The target is an ATPase, or possibly one domain of it. The binding site lies along a helix near its C-terminus and the neighbouring strands and loops.

Target sequence: MAKVIILNGPAGCGKDTLARALVEMGFAKGVASFKNPMFNIAMAALGRDAYREFLDGYDDRARKEKPEGFLNGLSRRQFMIAISEQFIKPVFGDDYFGKYLAGNLPDGDEVFVVSDGGFASEVAPIVAAGHDVRIVRLHRDGHTFEGDSRGYLYDIDGVKDYDTYIIPGYVKSNAIGIALRLGL

Starting design, a 94-residue minibinder: QRYFPFKDDEEFFRNMKKYQKYLESQGLDEDIAEKLSKVIENLEYLLENGGSKDEFEELAEELEELAKETEGLLQEVIEYMKELLKVFIKEKFK

This is the structural model for those sequences.
């Protein structure tokens, strides 16, 4: 049984930076991701060299949206959406990514941070697998879920949830606050 | 659309207290730890008894002065506590 800390907040609020800080400061063993199986499938479909090219442009907004010949005319964004919405979810269900994550967490009392969650269907399978799941809702001025299919998660069965405030420029102190709240 | 980060004064105070305990665990100088403890006690008093904006701002100034007596991570955390108190003051007295 692992301890899983889900950082739940709008885009750009600092989830990824905070997750890395929690690991770097020793409060967590590592970062886990709901998206990992999508990247693994992309690697298997593209092969090593094309996957490298895919990754090189994935975090660049302009390149992520550009149609690519090596993706048969899809953009990187469209390719990942196809994996999720046209293959995995229709075949295995909306809770696949939660089940996958739950099955790949190691046994033990280790702490893992997840920064890419946003749906109750992703969380429920982790709880059902017997992991200790905590959700931390991140609040930062000027950041909302407006225009996002994701939102704040509340009152999920078997999950303790918490609210915290992000003060820009204080990454380590924000991470300390989360660790202290959770008893890490 | 601004979210106030704490549901009530008690949660805010518990958060401040947790940062105090963290600093003590990280080897905060005994004299500075004593001064910080008095700031936290005064904060509790003001929260329980209805402090003025000026009284809360004086506590924020005390935290700023304490931070100057420290360095590194200890200084950052004390400065963060000051900033958190300033957010609280702005929300409480808007």
């Amino acid at each position: 049984m692992a301890k899983v800390i889900i950082l739940n907040g709008p885009a750009g609020c600092g989830k990824d930076t905070l997750a890395r800080a929690l690991v770097e400061m020793g409060f967590a063993k590592g970062v886990a991701s709901f998206k990992n199986p999508m990247f693994n499938i992309a690697m298997a479909a593209l092969g090593r060299d094309a996957y490298r090219e895919f990754l090189d442009g994935y975090d660049d907004r302009a390149r992520k949206e550009k149609p690519e010949g090596f993706l048969n005319g899809l953009s990187r964004r469209q390719f990942m959406i196809a994996i999720s919405e046209q293959f995995i979810k229709p075949v295995f269900g909306d809770d696949y990514f939660g089940k996958y994550l739950a099955g790949n967490l190691p046994d033990g009392d280790e702490v893992f941070v997840v920064s890419d969650g946003g749906f109750a269907s992703e969380v429920a399978p982790i709880v059902a697998a017997g992991h200790d799941v905590r959700i931390v809702r991140l609040h930062r001025d000027g950041h909302t879920f407006e225009g996002d299919s994701r939102g704040y998660l509340y009152d999920i069965d078997g999950v303790k949830d918490y609210d915290t405030y992000i003060i820009p420029g204080y990454v380590k102190s924000n991470a300390i606050g989360i660790a202290l709240r959770l008893g890490l | 659309q601004r979210y106030f980060p704490f549901k009530d004064d008690e949660e805010f105070f518990r958060n401040m207290k947790k940062y105090q305990k963290y600093l003590e665990s990280q080897g905060l100088d005994e004299d500075i730890a004593e001064k910080l403890s008095k700031v936290i006690e005064n904060l509790e008093y003001l929260l329980e008894n209805g402090g003025s904006k000026d009284e809360f701002e004086e506590l924020a100034e005390e935290l700023e002065e304490l931070a100057k007596e420290t360095e590194g991570l200890l200084q950052e955390v004390i400065e963060y506590m000051k900033e958190l108190l300033k957010v609280f003051i702005k929300e409480k007295f808007k």

Every structure and outcome here is a computed view of the interface, and none is a laboratory measurement.

At the start, the binder's helix 1 lies against target Ile176, Gly177, Leu180 and Arg181. Its helix 4 runs past target Tyr165, Ile167, Tyr170 and Lys172 to Asn174, while its N-terminal loop reaches target His139 and Tyr165. Each mutant is built from the current lead, initially the starting design, and compared with it.

## Mutant 1

If you make R2Y + E76I + E79W, predicted binding drops sharply, and no reliable pose emerges. In the lead, binder Glu76 rests on target Tyr170 and hydrogen bonds to Ser173, including its backbone. Isoleucine's side chain cannot make such bonds. That is a plausible cause, but the other two substitutions may contribute.

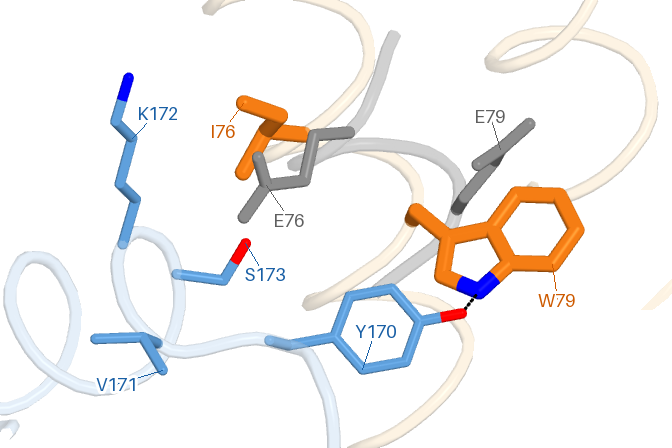
E76I and E79W near target Tyr170 and Ser173, with old side chains gray, new ones orange and target residues blue. Dashes in these pictures mark polar contacts in a single prediction; the text counts only contacts that most of the models share.

## Mutant 2

P5G leaves predicted affinity about as it is. Binder Pro5 sits against target Tyr165, whereas glycine only grazes Asp163, Thr164 and Arg181. Binder Phe6 now meets target Arg181, which may offset the loss. The lead is unchanged.

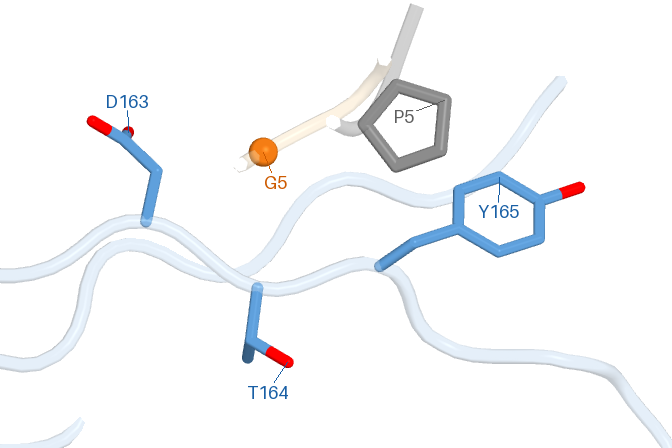
P5G beside target Asp163, Thr164 and Tyr165.

## Mutant 3

With E79H in place, modelled binding is about the same as for the current lead. Histidine turns a glancing contact with target Tyr170 into real packing, but binder Val87 loses touch with target Tyr165. The two changes may cancel.

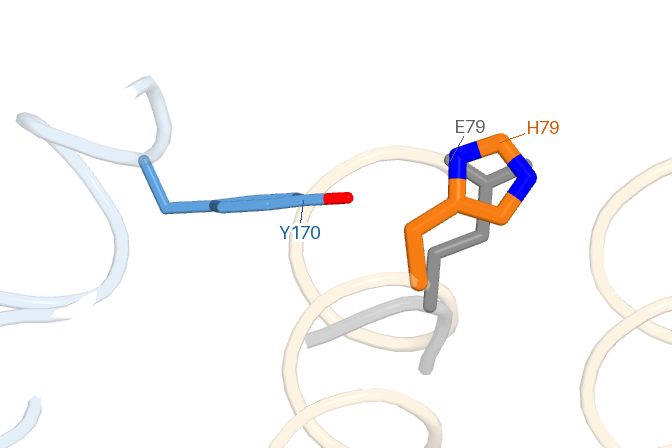
E79H beside target Tyr170.

## Mutant 4

After Y19N, the predicted affinity is lower. Binder Tyr19, on helix 1, lies against target Ile176 and Gly177 and hydrogen bonds to the backbone of Ser173 and Gly177. Asparagine merely brushes Leu180, and binder Tyr80 also loses its bond to target Asn174. Despite some new packing elsewhere, a short polar side chain seems unable to replace tyrosine's reach and surface.

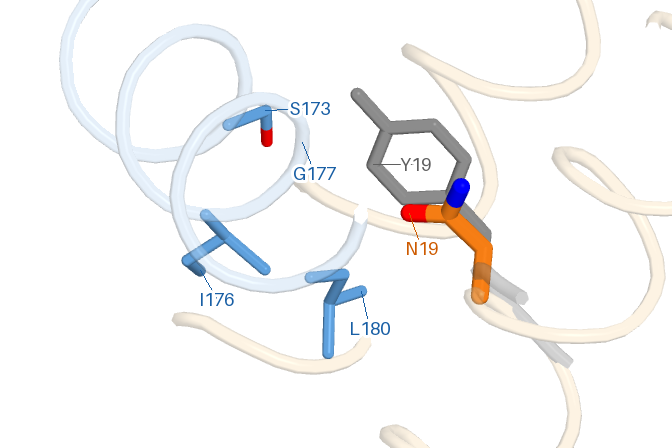
Y19N among target Ser173, Ile176, Gly177 and Leu180.

## Mutant 5

If you make Y3K, predicted binding stays put. The binder's loop gives up the packing of Tyr3 against target His139, and lysine hardly reaches Tyr165. Binder Arg2, however, gains a salt bridge to target Asp163, suggesting that this loop can trade one contact for another.

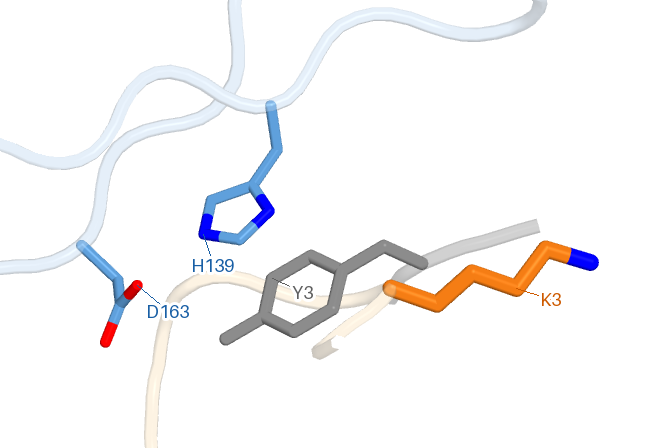
Y3K near target His139 and Asp163.

## Mutant 6

R2K + P5F + L73Y weakens predicted affinity. Binder Phe5 extends the proline's contact with target Tyr165 to Asp163 and Thr164. Binder Tyr73 keeps target Lys172 and adds Met25 and Ile176, while position 2 has no lasting contact before or after. The added packing does not explain the decline.

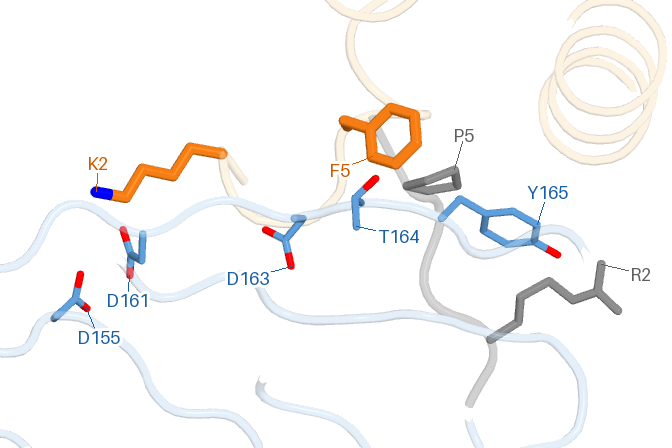
P5F and R2K near target Asp163, Thr164 and Tyr165, with the old binder laid onto the new pose.

## Mutant 7

With E76D + E79D + Y80D in place, predicted binding is far weaker than for the current lead, and the binder cannot be placed with confidence. Binder Tyr80 had covered target Ile167, Tyr170 and Ser173. Aspartate puts a charge against that largely nonpolar patch, and Asp76 has less reach toward target Ser173. Aspartate is also a poor helix former, so several causes are possible.

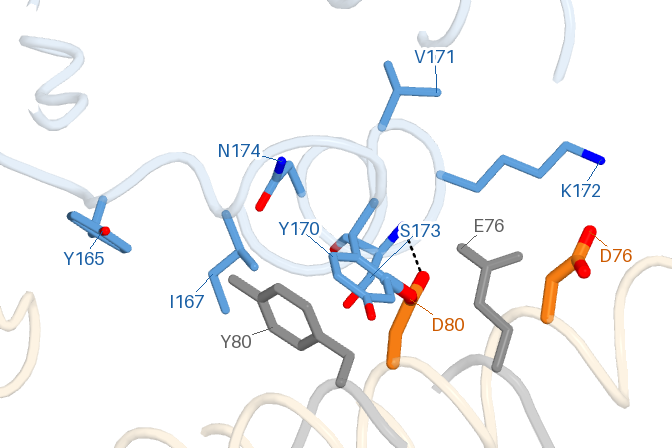
Y80D and E76D near target Ile167, Tyr170, Ser173 and Asn174.

## Mutant 8

After Y3H + E76M + Y80T, the computed affinity is much lower, again without a dependable pose. Methionine lacks the carboxylate that binder Glu76 offers target Ser173, and threonine is too small to span Ile167 and Tyr170. Losing both probably undermines helix 4's hold, although no substitution is isolated here.

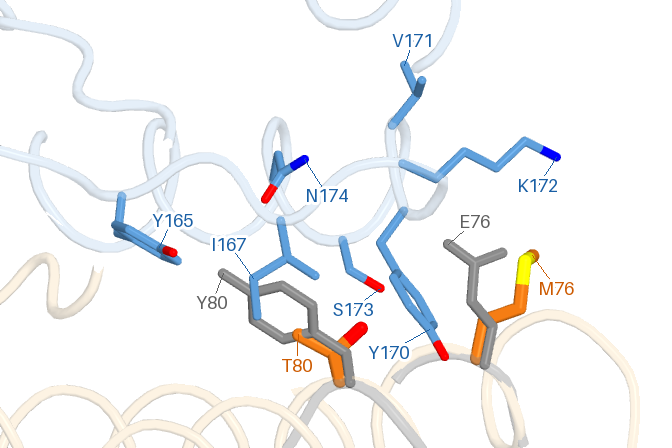
Y80T and E76M near target Ile167, Tyr170 and Ser173, with the mutant laid onto the earlier design's pose.

## Mutant 9

If you make Y80F, predicted binding goes up, and this mutant becomes the current lead. Binder Phe80 keeps the packing against target Ile167, Tyr170 and Ser173 but has no hydroxyl to bond with Asn174. Binder Tyr19 also loses its bond to target Gly177. The ring appears to be what matters at position 80, and the hydroxyl's bond may not repay the cost of shedding water.

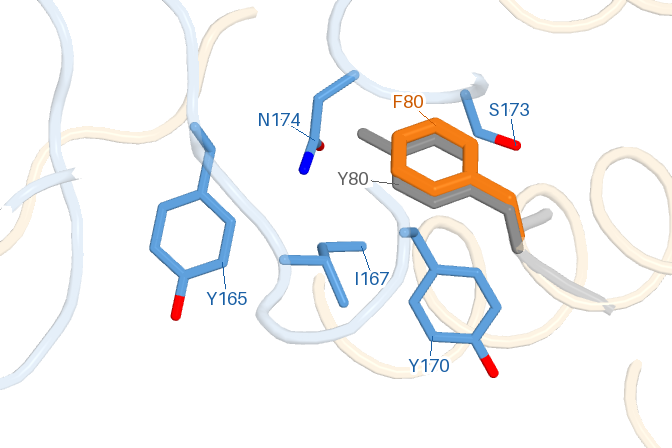
Y80F against target Ile167, Tyr170, Ser173 and Asn174.

## Mutant 10

R2F + F80Y + E83S greatly weakens predicted affinity. In the current lead, binder Arg2 forms a salt bridge with target Asp141, and phenylalanine swaps this for packing against Tyr165. Binder Ser83 keeps target Ile167 but loses the glutamate's contact with Tyr170. Position 80 packs as before, yet reverses the previous favorable substitution. All three may contribute.

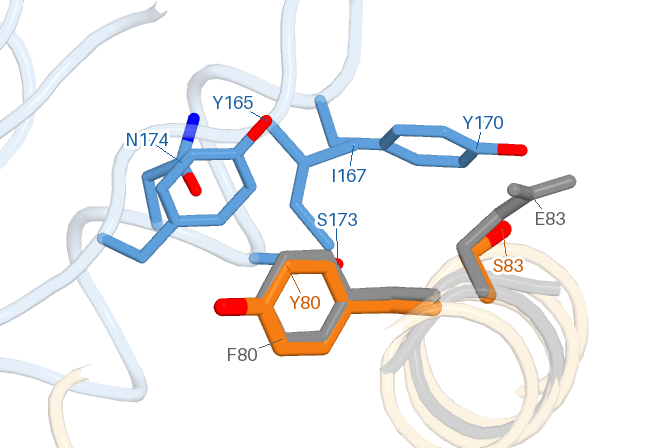
F80Y and E83S near target Tyr165, Ile167 and Tyr170.

## Mutant 11

With E76D + V87Q in place, modelled binding is weaker than for the current lead. Binder Asp76 retains only a backbone hydrogen bond with target Ser173 and no longer rests on Tyr170. Binder Gln87 still meets target Tyr165, and small gains elsewhere do not rescue the design. Glutamate's extra methylene probably matters, though a polar residue at 87 could also be costly.

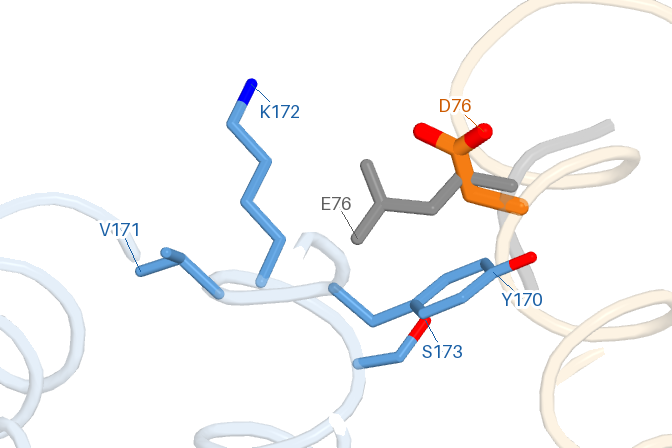
E76D near target Tyr170, Lys172 and Ser173.

## Mutant 12

After Y3M + P5G + Y45D, the predicted affinity is about the same. Binder positions 3 and 5 lose their packing against target His139, Asp163 and Tyr165. In exchange, binder Phe4 meets target Tyr165, Phe6 meets Arg181, and Lys18 bonds to the backbone of Leu180. Position 45, on helix 2, stays out of the interface. The lead is retained.

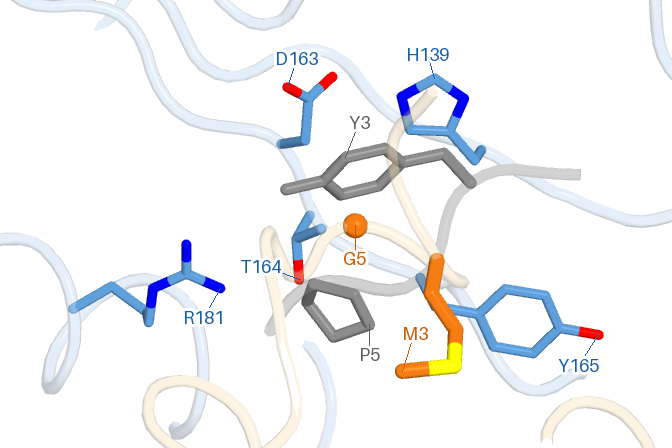
P5G and Y3M near target His139, Asp163, Tyr165 and Arg181.

## Mutant 13

If you make L73N + E83F + L84F, predicted binding falls steeply, with no trustworthy pose. Asparagine replaces binder Leu73, which leaned on target Lys172. Two bulky rings replace Glu83, which lay against target Ile167 and Tyr170, and Leu84, which only skimmed Ile167. Crowding is possible, but without a pose it remains a guess.

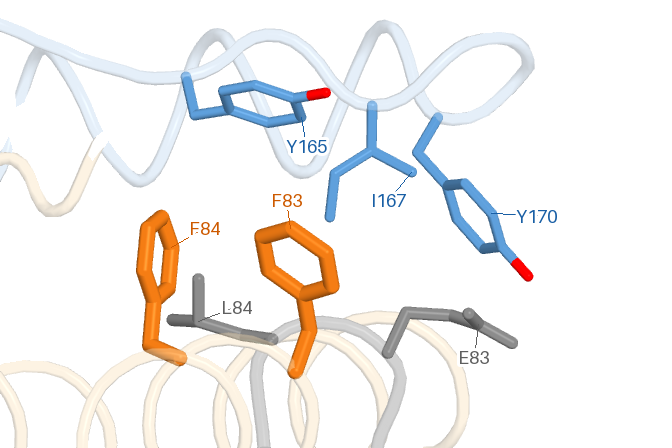
E83F and L84F near target Tyr165, Ile167 and Tyr170.

## Mutant 14

Y3M + F4P improves predicted affinity and gives the new lead. Binder Met3 touches target His139 and Asp163 just as tyrosine did, and position 4 has no stable contact either way. Binder Tyr19 regains its bond to target Gly177, while Glu11 loses its salt bridge to Arg181. These contacts do not clearly explain the gain. Proline may stiffen the loop, but it is not tested alone.

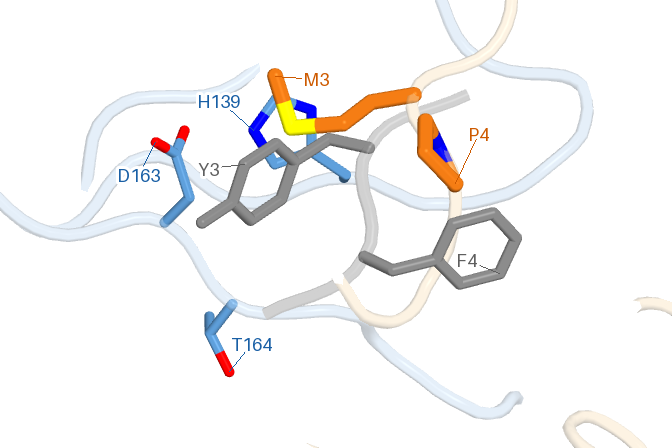
Y3M and F4P near target His139, Asp163 and Thr164.

## Mutant 15

With E11D in place, computed binding is about the same as for the current lead. Binder Glu11 has no persistent contact in this lead, and aspartate only just reaches target Arg181. The charge is preserved and little else changes.

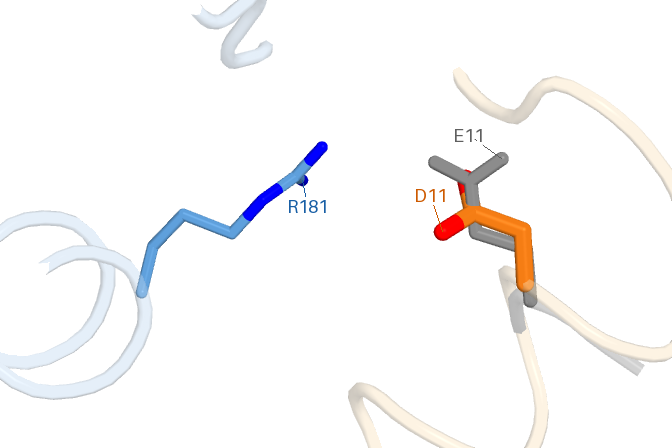
E11D near target Arg181.

## Mutant 16

After R2G + F80H, the predicted affinity is essentially unchanged. Binder Gly2 loses the salt bridge to target Asp141. His80 keeps the ring contacts and adds hydrogen bonds to target Ser173 and Asn174. Binder Glu11 recovers its bridge to target Arg181, but Tyr19 and Glu76 each lose a hydrogen bond. A polar ring seems tolerated at position 80, at least in this pairing.

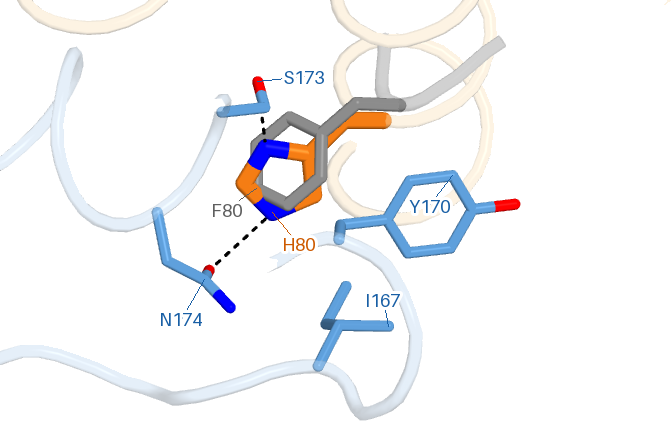
F80H against target Ile167, Tyr170, Ser173 and Asn174.

## Mutant 17

If you make P5G + E11D + K90R, predicted binding goes up, and this mutant takes the lead. Binder Gly5 makes a backbone hydrogen bond with target Arg181, which also gains a salt bridge from Asp11 and packing from Phe6. Binder Pro4 takes over target His139 and Tyr165 from Met3 and the former Pro5. Unlike the lysine it replaces, binder Arg90 pairs with target Asp141, while Arg2 lets go of it.

P5G and E11D each made little difference alone in earlier leads. The gain could therefore come from K90R or from the combination.

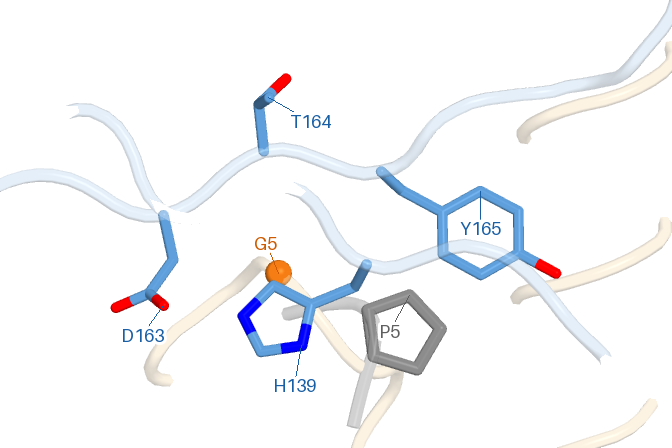
P5G near target His139, Asp163, Thr164 and Tyr165, with the old binder laid onto the new pose.

## The overall best

Mutant 17 is the best design, carrying Y3M + F4P + P5G + E11D + Y80F + K90R. It is predicted to bind far better than the start, and its interface is modelled with confidence.

Final sequence: QRMPGFKDDEDFFRNMKKYQKYLESQGLDEDIAEKLSKVIENLEYLLENGGSKDEFEELAEELEELAKETEGLLQEVIEFMKELLKVFIREKFK

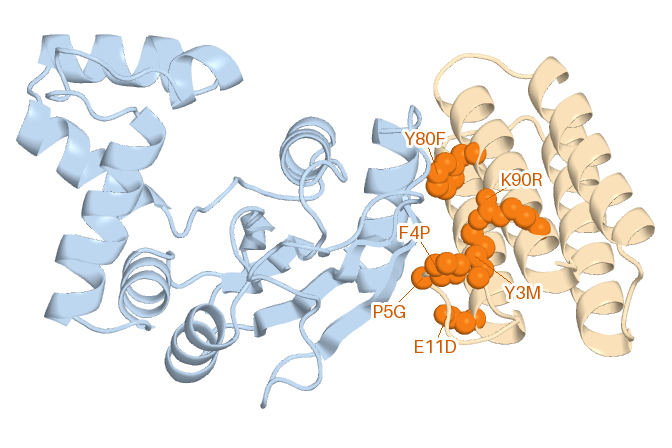
The whole final complex, with the target pale blue, the binder pale orange and side chains that differ from the start as orange spheres.

## What this target wants

The predictions favor an interface carried by binder helices 1 and 4. Position 80 wants a ring over target Ile167 and Tyr170, with phenylalanine preferred to tyrosine. Position 76 suits glutamate, long enough to lie on target Tyr170 while bonding to Ser173. Position 19 suits tyrosine, which both packs against the target helix and bonds to its backbone. Binder Tyr22, Leu73, Glu83, Leu84 and Val87 supply the surrounding packing.

At the edges, the best model pairs an acid at binder position 11 with target Arg181, and arginine at 90 with target Asp141. The N-terminal loop accepts more variety, and does best with Met3, Pro4 and Gly5 in this combination.

The predictions argue against shrinking Tyr19 to asparagine. They also disfavor, on evidence from combined substitutions only, replacing Glu76, removing the ring at 80, and adding bulky rings at 83 and 84. Extra contacts alone do not reliably improve predicted binding.